A phenylalanine juts from a helix of the DUF3006 domain-containing protein, with an alanine, a leucine and a serine close around it and a cluster of charged residues on the strands nearby. This surface was the target site for a helical minibinder of 68 residues. Every structure and effect described here was computed by prediction, and none was measured.

Target sequence: MPSDGKYTAVVDRFEEDLAVLLLERDGETVDDILLPKPELPESGRHQDAVLYVSVVDGEVRNATYKAEETDQRAERAQSRFDRLSQRPSESETEAGTDSER

Starting binder sequence: NSMEEYIEKFKAALRRIIEFEGSPEELHELFSILGKIFPEQRPEMRRVLKENGGDARAAAEELLKKLQ

Computed backbone of the complex, before any changes:
Amino acid sequence: MPSDGKYTAVVDRFEEDLAVLLLERDGETVDDILLPKPELPESGRHQDAVLYVSVVDGEVRNATYKAEETDQRAERAQSRFDRLSQRPSESETEAGTDSER
Amino acid sequence: NSMEEYIEKFKAALRRIIEFEGSPEELHELFSILGKIFPEQRPEMRRVLKENGGDARAAAEELLKKLQ
Repeated sequence: MPSDGKYTAVVDRFEEDLAVLLLERDGETVDDILLPKPELPESGRHQDAVLYVSVVDGEVRNATYKAEETDQRAERAQSRFDRLSQRPSESETEAGTDSER
Repeated sequence: NSMEEYIEKFKAALRRIIEFEGSPEELHELFSILGKIFPEQRPEMRRVLKENGGDARAAAEELLKKLQ
């Protein structure tokens, strides 16, 4: 049961009508919590939605969808995928990166 | 057509995973990140990954085969 407080939450998945939220502090997942899908804001009823939540006595008391953060994380995920997946074969520049090999 | 473009981007990303020469952990991370980029594909991606015993390359190969 997560401690009382405010968290950034990310919708990880849905199990039937329950959303599984990963609770974050300081950029780390520290716990999870279940929330019925209808209790999420309509805009945040999808995987990877980022919300700010308040937890009291193991229950979500308030959830606010963060559209800009959701979009920014998606963009960062794309950028990270591109860099990571091409790292071993990233030699598009002829001379500029010779010392990195 | 934006739907066709979406599917082609997903297929291209799967090919990059299949061709990636790295550790099993790096492959699994790439597969996980791909599920964040294409969240609508994530349920099937997780299912196929589980069916392949956590082998991200094998899962990507199976997913690509289904789309071709």

In the starting model, the binder enclosed target Phe81 with Ala13, Arg16 and Ile17 from helix 1 and Leu30, Ile33, Leu34 and Ile37 from helix 2. At the rim, binder Glu29 paired with target Arg80. Helix 3 faced the strands, where binder Arg42 and Arg46 formed salt bridges with target Asp48 and Asp12, respectively. Each candidate was made from the best design so far, the current lead, and compared with it.

Swapping in A13R, P39L and R46S was predicted to leave the design a weaker binder of the target. In the lead, Ala13 lay against target Phe81, Pro39 made a backbone hydrogen bond to target Gln47, and Arg46 paired with target Asp12. The candidate could not be placed reliably on the target, so no single swap could be blamed.

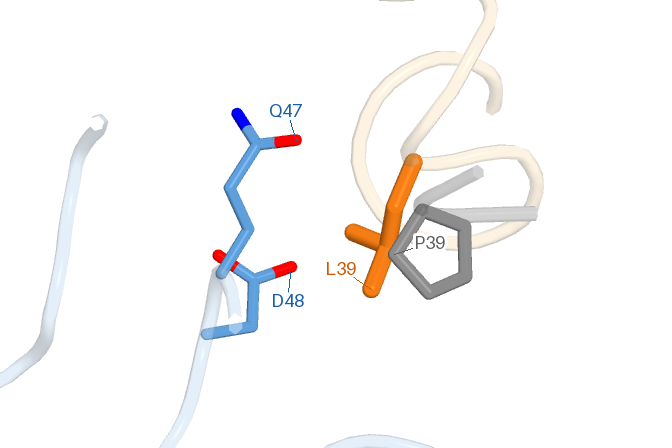
The binder swap P39L is shown beside target Gln47 and Asp48, with the old side chain in gray, the new one in orange and target residues in blue. Each close-up shows one of several predicted models, with close polar atoms joined by dashes; the text counts only contacts that most of the models share.

Due to I17V, E29R, I33F and L34Y, the modelled interaction was undermined. Both isoleucines and the leucine had touched target Phe81, while Glu29 had paired with target Arg80. No dependable arrangement emerged, but an arginine facing another arginine may have been repelled, and the added rings may have crowded the pocket.

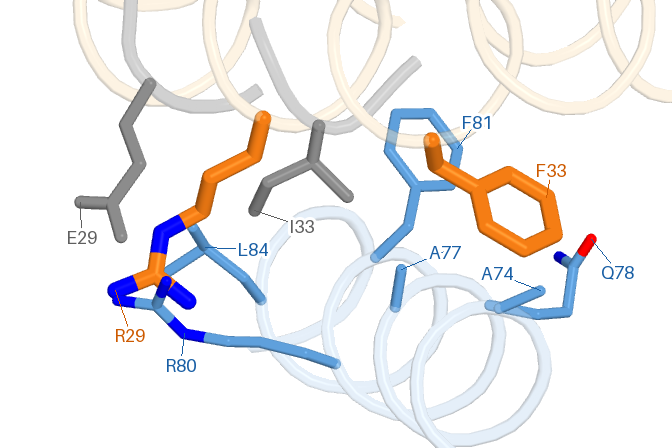
I33F and E29R are laid onto the earlier design's pose, near target Ala77, Arg80, Phe81 and Leu84.

Under R46L, the predicted affinity moved downward. Leucine could not reproduce the salt bridge from binder helix 3 to target Asp12, and the binder's position became uncertain. Because this swap came alone, it suggested that the charge pair helped hold the complex together, even well away from target Phe81.

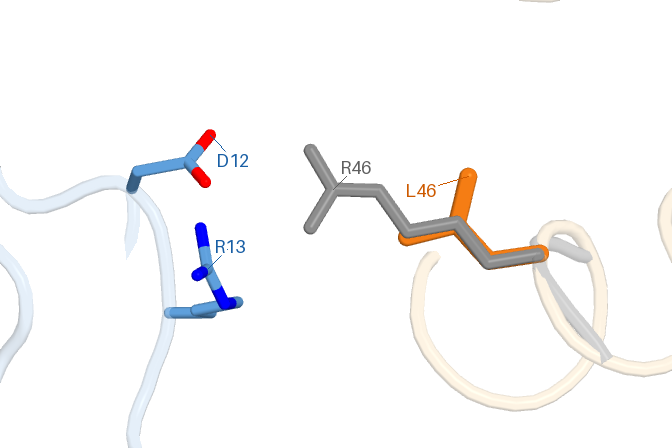
R46L is superimposed on the earlier design's pose beside target Asp12 and Arg13.

Under the A13I variant, interaction with the target was expected to be disfavoured. The methyl group of binder Ala13 had rested directly on target Phe81. A bulky, branched isoleucine probably needed more room than that spot offered, although there was no trustworthy model of the complex to confirm a clash.

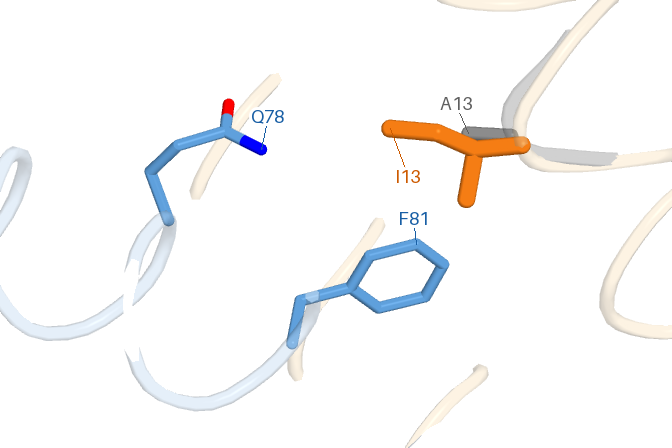
A13I is laid onto the earlier design's pose next to target Gln78 and Phe81.

Swapping in I33L gave a far stronger predicted binder. Leu33, in helix 2, touched target Ala77, Arg80 and Phe81 just as isoleucine had, while binder Glu26 newly reached target Leu84. These contacts alone hardly explained so large a gain. Leucine branches farther from the backbone and is more at ease in a helix, so it may have seated the same hydrophobic volume more snugly. This candidate became the current lead.

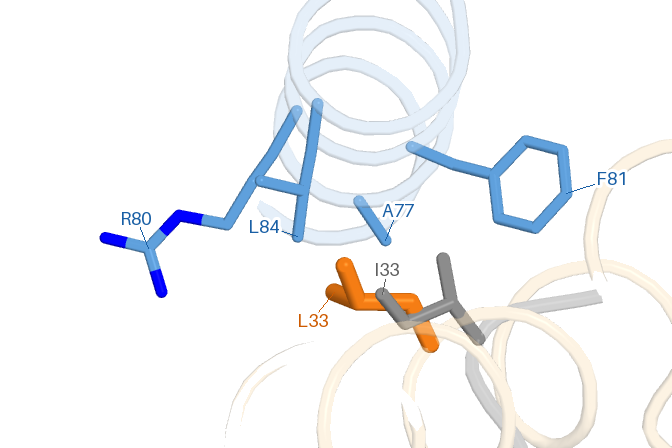
I33L is shown among target Ala77, Arg80, Phe81 and Leu84.

Due to E21R, H28Q and P43Q, the computed interaction was reinforced. Binder positions 21, in a loop, and 28, in helix 2, made no lasting contact before or after. Gln43, however, lay against target Arg13, whereas proline had had no steady partner. That contact, or the removal of a proline from helix 3, may have helped, though neither was tested separately. All three swaps were carried forward.

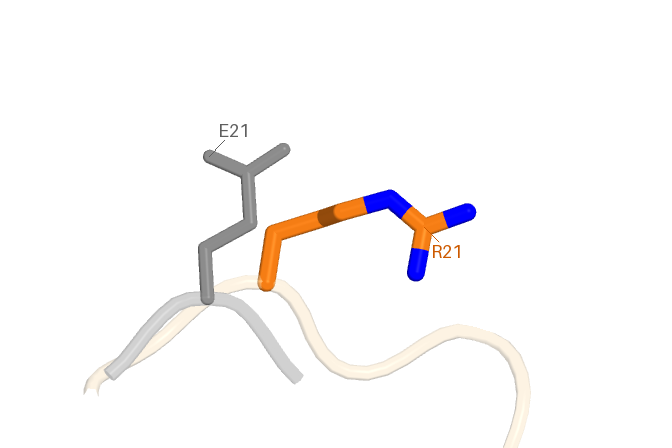
E21R is shown on the binder, with no target residue close enough to be drawn.

Under R16K, L33R and R42M, the modelled affinity moved sharply downward. Binder Arg16 had paired with target Asp82, Leu33 had covered target Phe81, and Arg42 had held target Asp12 and Asp48. The candidate found no convincing placement. Plausibly, it put charge into the hydrophobic patch while taking it away from the acidic one.

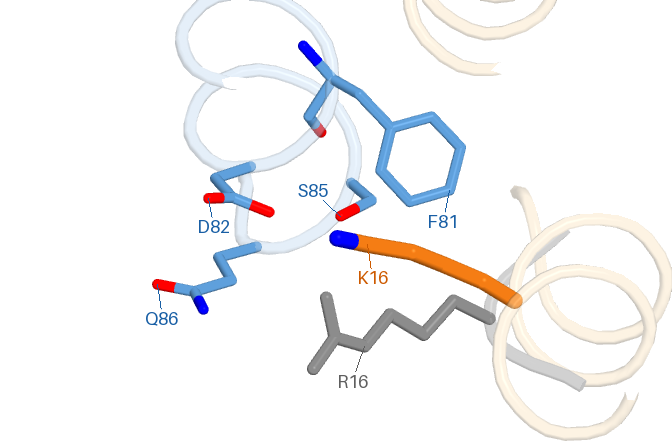
R16K is overlaid on the earlier design's pose with target Phe81, Asp82, Ser85 and Gln86.

Under the variant carrying F20L, E26Y, R42K and R46K, interaction was predicted to be strongly disfavoured. Binder Leu20 kept contact with target Ser85 but not Leu84, and Tyr26 traded a salt bridge with target Arg87 for a hydrogen bond to the backbone of target Leu84. Both lysines still formed salt bridges, yet Lys42 lost arginine's hold on the side chain and backbone of target Asp12. Arginine's broad guanidinium group can engage several partners at once, so preserving charge alone may have been insufficient.

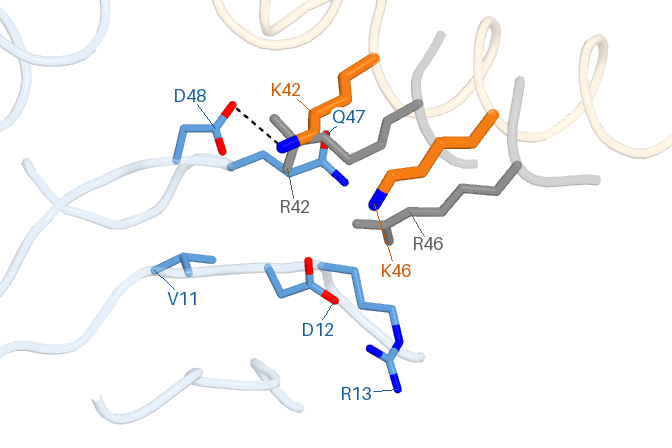
R42K and R46K are shown facing target Val11, Asp12, Arg13, Gln47 and Asp48.

Swapping in E26L, L33R and P39S was expected to leave a much weaker binder. The swaps removed the glutamate paired with target Arg87, the leucine on target Phe81 and the proline against target Gln47. The new contacts could not be established. Both candidates containing Arg33 had now fared badly, consistent with a cost for placing positive charge beside target Arg80, though other swaps accompanied it each time.

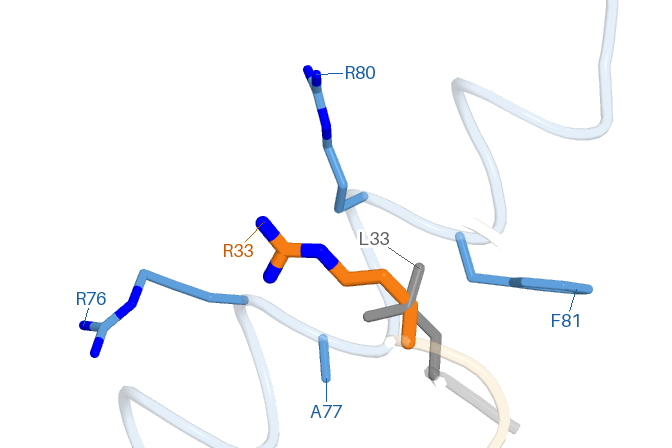
L33R is shown with target Arg76, Ala77, Arg80 and Phe81.

With K66R, the predicted interaction was essentially undisturbed. This position in binder helix 4 had no steady contact with the target as either residue, and its charge was conserved. The current lead kept its lysine.

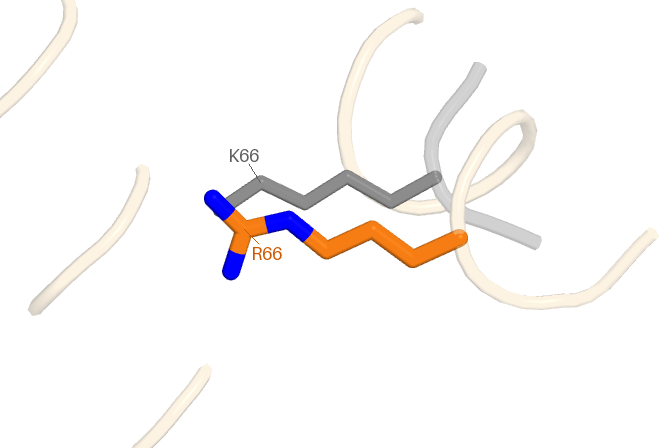
K66R is shown with no target residue near enough to appear.

Under R16M, E29D, L33Y and I37T, the computed affinity fell steeply, and the binding geometry was left unresolved. Methionine could not replace the salt bridge to target Asp82, and the shorter aspartate may have fallen short of target Arg80. Tyrosine and threonine also brought hydroxyl groups to positions that had made nonpolar contact with target Ala77 and Phe81. Any of these could have contributed.

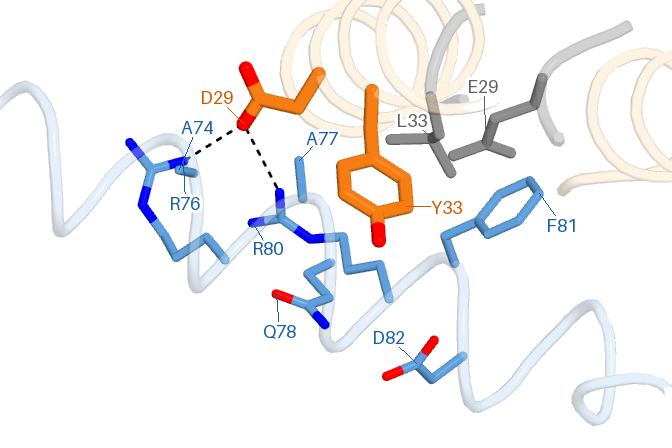
L33Y and E29D are shown near target Ala77, Gln78, Arg80 and Phe81.

Under the L30F, R42K and R46N variant, modelled binding was heavily disfavoured. Binder Leu30 had nestled among target Phe81, Leu84 and Ser85, while both arginines had engaged target Asp12. With no reliable complex to inspect, crowding by the new ring and a looser hold on the aspartates remained only likely explanations.

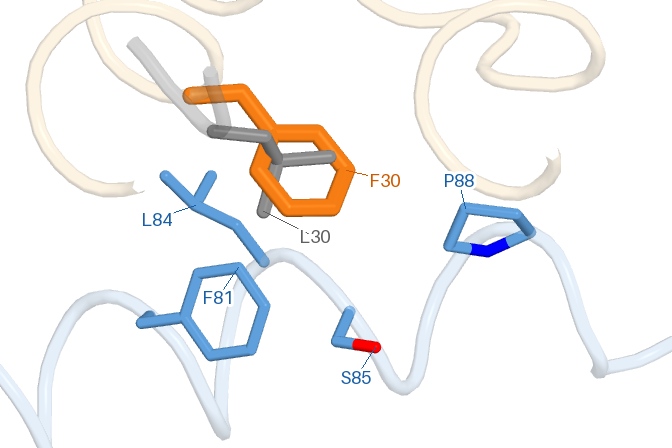
L30F is shown beside target Phe81, Leu84, Ser85 and Pro88.

Swapping in F20I, L33I and K36R produced a weaker predicted binder. Binder Ile20 touched target Ser85 and Arg87, where phenylalanine had touched Leu84 and Ser85. Positions 33 and 36 kept their partners, but binder Arg16, Glu26 and Leu30 lost their packing against target Phe81, Leu84 and Ser85, respectively. Arg16 did gain a hydrogen bond to the backbone of that serine. The result agreed with the earlier preference for Leu33, without isolating it.

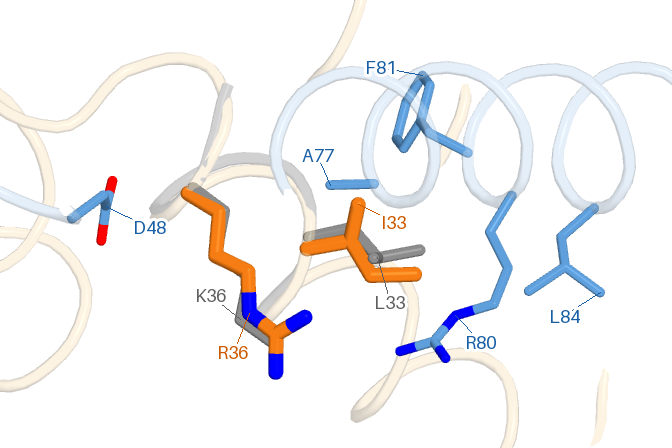
L33I and K36R are shown with target Asp48, Ala77, Arg80, Phe81 and Leu84.

Due to L33E, the interaction was undermined in the prediction. Glutamate still touched target Arg80 and Phe81 but lost Ala77, and binder Phe20 and Glu26 slipped off target Leu84. Despite its proximity to Arg80, the new acid formed no salt bridge. The position therefore seemed to call for nonpolar packing more than for complementary charge.

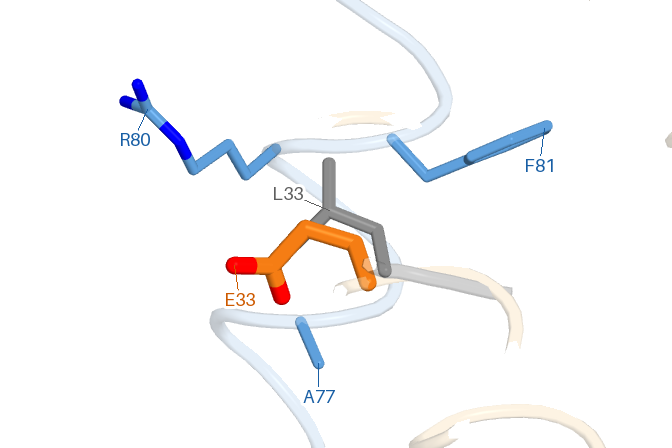
L33E is shown against target Ala77, Arg80 and Phe81.

Under A13G, the predicted affinity probably moved downward. Without its methyl group, the binder residue only grazed target Phe81, and glycine may also have loosened helix 1. Taken with A13I, this less certain result suggested that alanine was close to the size the pocket could use.

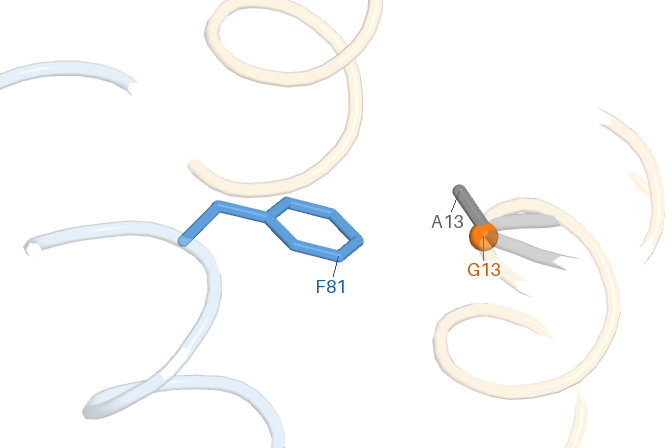
A13G is shown next to target Phe81.

Under the variant combining L30V, E40N and R46N, interaction was computed to be greatly disfavoured. The shorter Val30 retained target Phe81 and Leu84 but no longer reached Ser85. Binder position 40 stayed at the fringe of target Gln47, and Asn46 lost the salt bridge to target Asp12. That loss echoed R46L, although thinner packing at position 30 may have added to it.

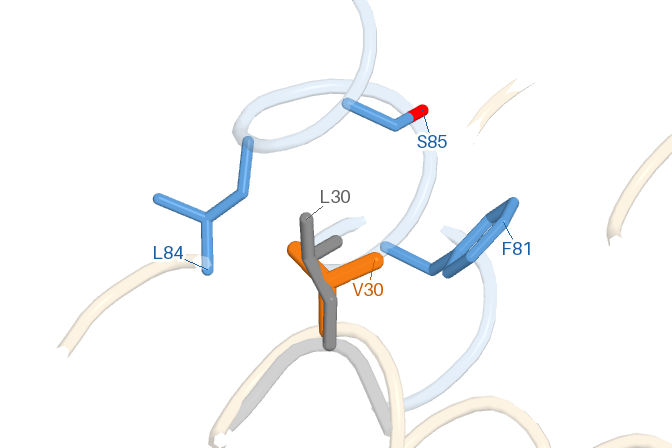
L30V is shown with target Phe81, Leu84 and Ser85.

Swapping in E26I, I37V, E40K and K65R was predicted to make a stronger binder. Ile26 gave up the salt bridge to target Arg87 but offered target Leu84 a hydrophobic partner. Val37 kept target Ala77 and Gln78 while losing Phe81, and binder Phe20 left target Leu84. Lys40 only brushed target Gln47, as glutamate had, and position 65 remained out of contact. Since contacts were mainly lost, they did not explain the gain, though a better chemical match at position 26 was one possibility. All four swaps entered the current lead.

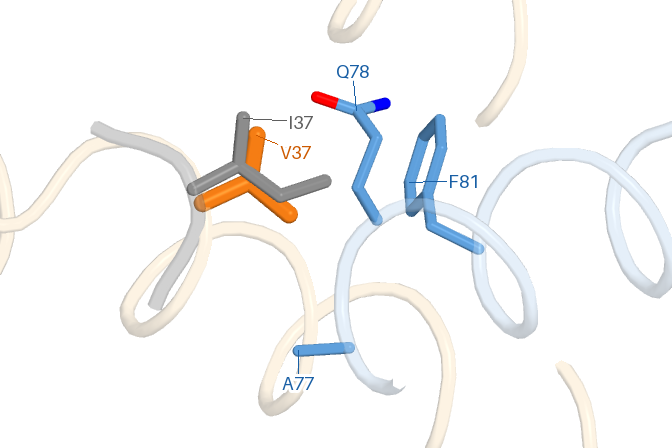
I37V is shown beside target Ala77, Gln78 and Phe81.

Due to I17R, I26H, L33F and Q43V, the modelled interaction was severely undermined. Binder Ile17 and Leu33 had flanked target Phe81, Ile26 had met target Leu84, and Gln43 had rested on target Arg13. The candidate did not settle into a credible complex, perhaps because charge and extra bulk disrupted the aliphatic lining around the target's ring.

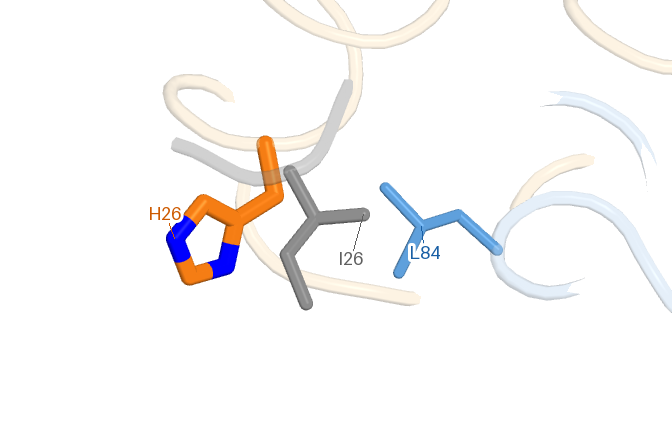
I26H is laid onto the earlier design's pose beside target Leu84.

Under E29D, P39H and R46Y, the expected affinity moved far downward. Asp29, one methylene shorter than glutamate, lost target Arg80 and Leu84. His39 touched target Asp48 in place of Gln47, and Tyr46 made no lasting contact where arginine had paired with target Asp12. Binder Lys36 and Gln43 also parted from target Ala77 and Arg13. Losing salt bridges on both parts of the site probably contributed to the decline.

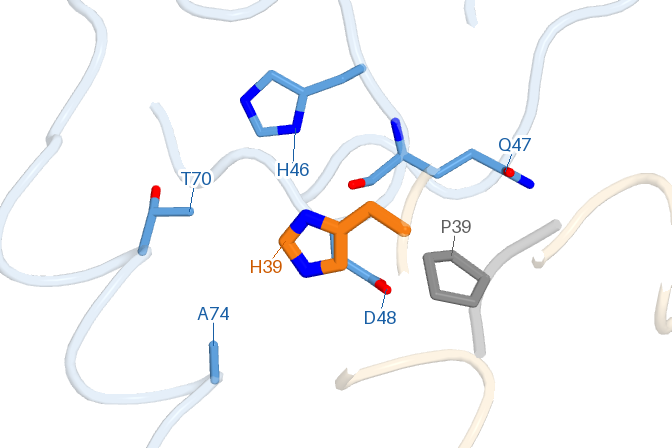
P39H is shown among target His46, Gln47, Asp48, Thr70 and Ala74.

The best design overall was the lead that had accumulated I33L, then E21R, H28Q and P43Q, and then E26I, I37V, E40K and K65R. It was predicted to bind far better than the starting design, and its interface was modelled with confidence. In that model, binder Glu19 paired with target Arg87, while binder Arg16 lay near the same arginine and paired with target Glu90.

Final binder sequence: NSMEEYIEKFKAALRRIIEFRGSPEILQELFSLLGKVFPKQRQEMRRVLKENGGDARAAAEELLRKLQ

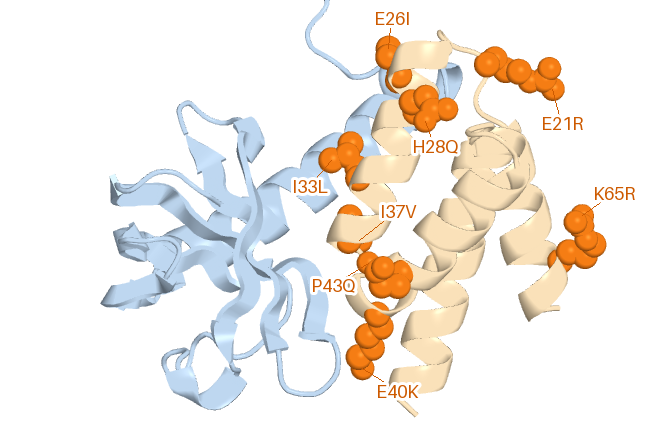
The whole final complex is shown with the target in pale blue, the binder in pale orange and the side chains that differ from the start as orange spheres.

The predictions favoured a closely fitted aliphatic surface around target Phe81 and Leu84. On the binder, the clearest preferences were leucine at position 33, which outperformed isoleucine and glutamate, and alanine at 13, which outperformed isoleucine and probably glycine. Ile17, Leu30 and Leu34 completed the pocket, with Ile26 and Val37 at its edges, although these positions were only changed in combinations. Candidates that put aromatic or charged side chains into the pocket consistently fared worse.

Around that core, the predictions favoured long polar side chains on the binder: Arg46 for target Asp12, Arg42 for target Asp12 and Asp48, Glu29 for target Arg80, and Gln43 against target Arg13. Binder Pro39 supplied the contact with target Gln47. Of these, only Arg46 was tested alone, but every candidate that replaced it, Arg42, Glu29 or Pro39 lost predicted affinity. The changes to avoid were therefore extra bulk or charge around the target's phenylalanine, and the removal or shortening of the side chains that reached its strand aspartates and Arg80.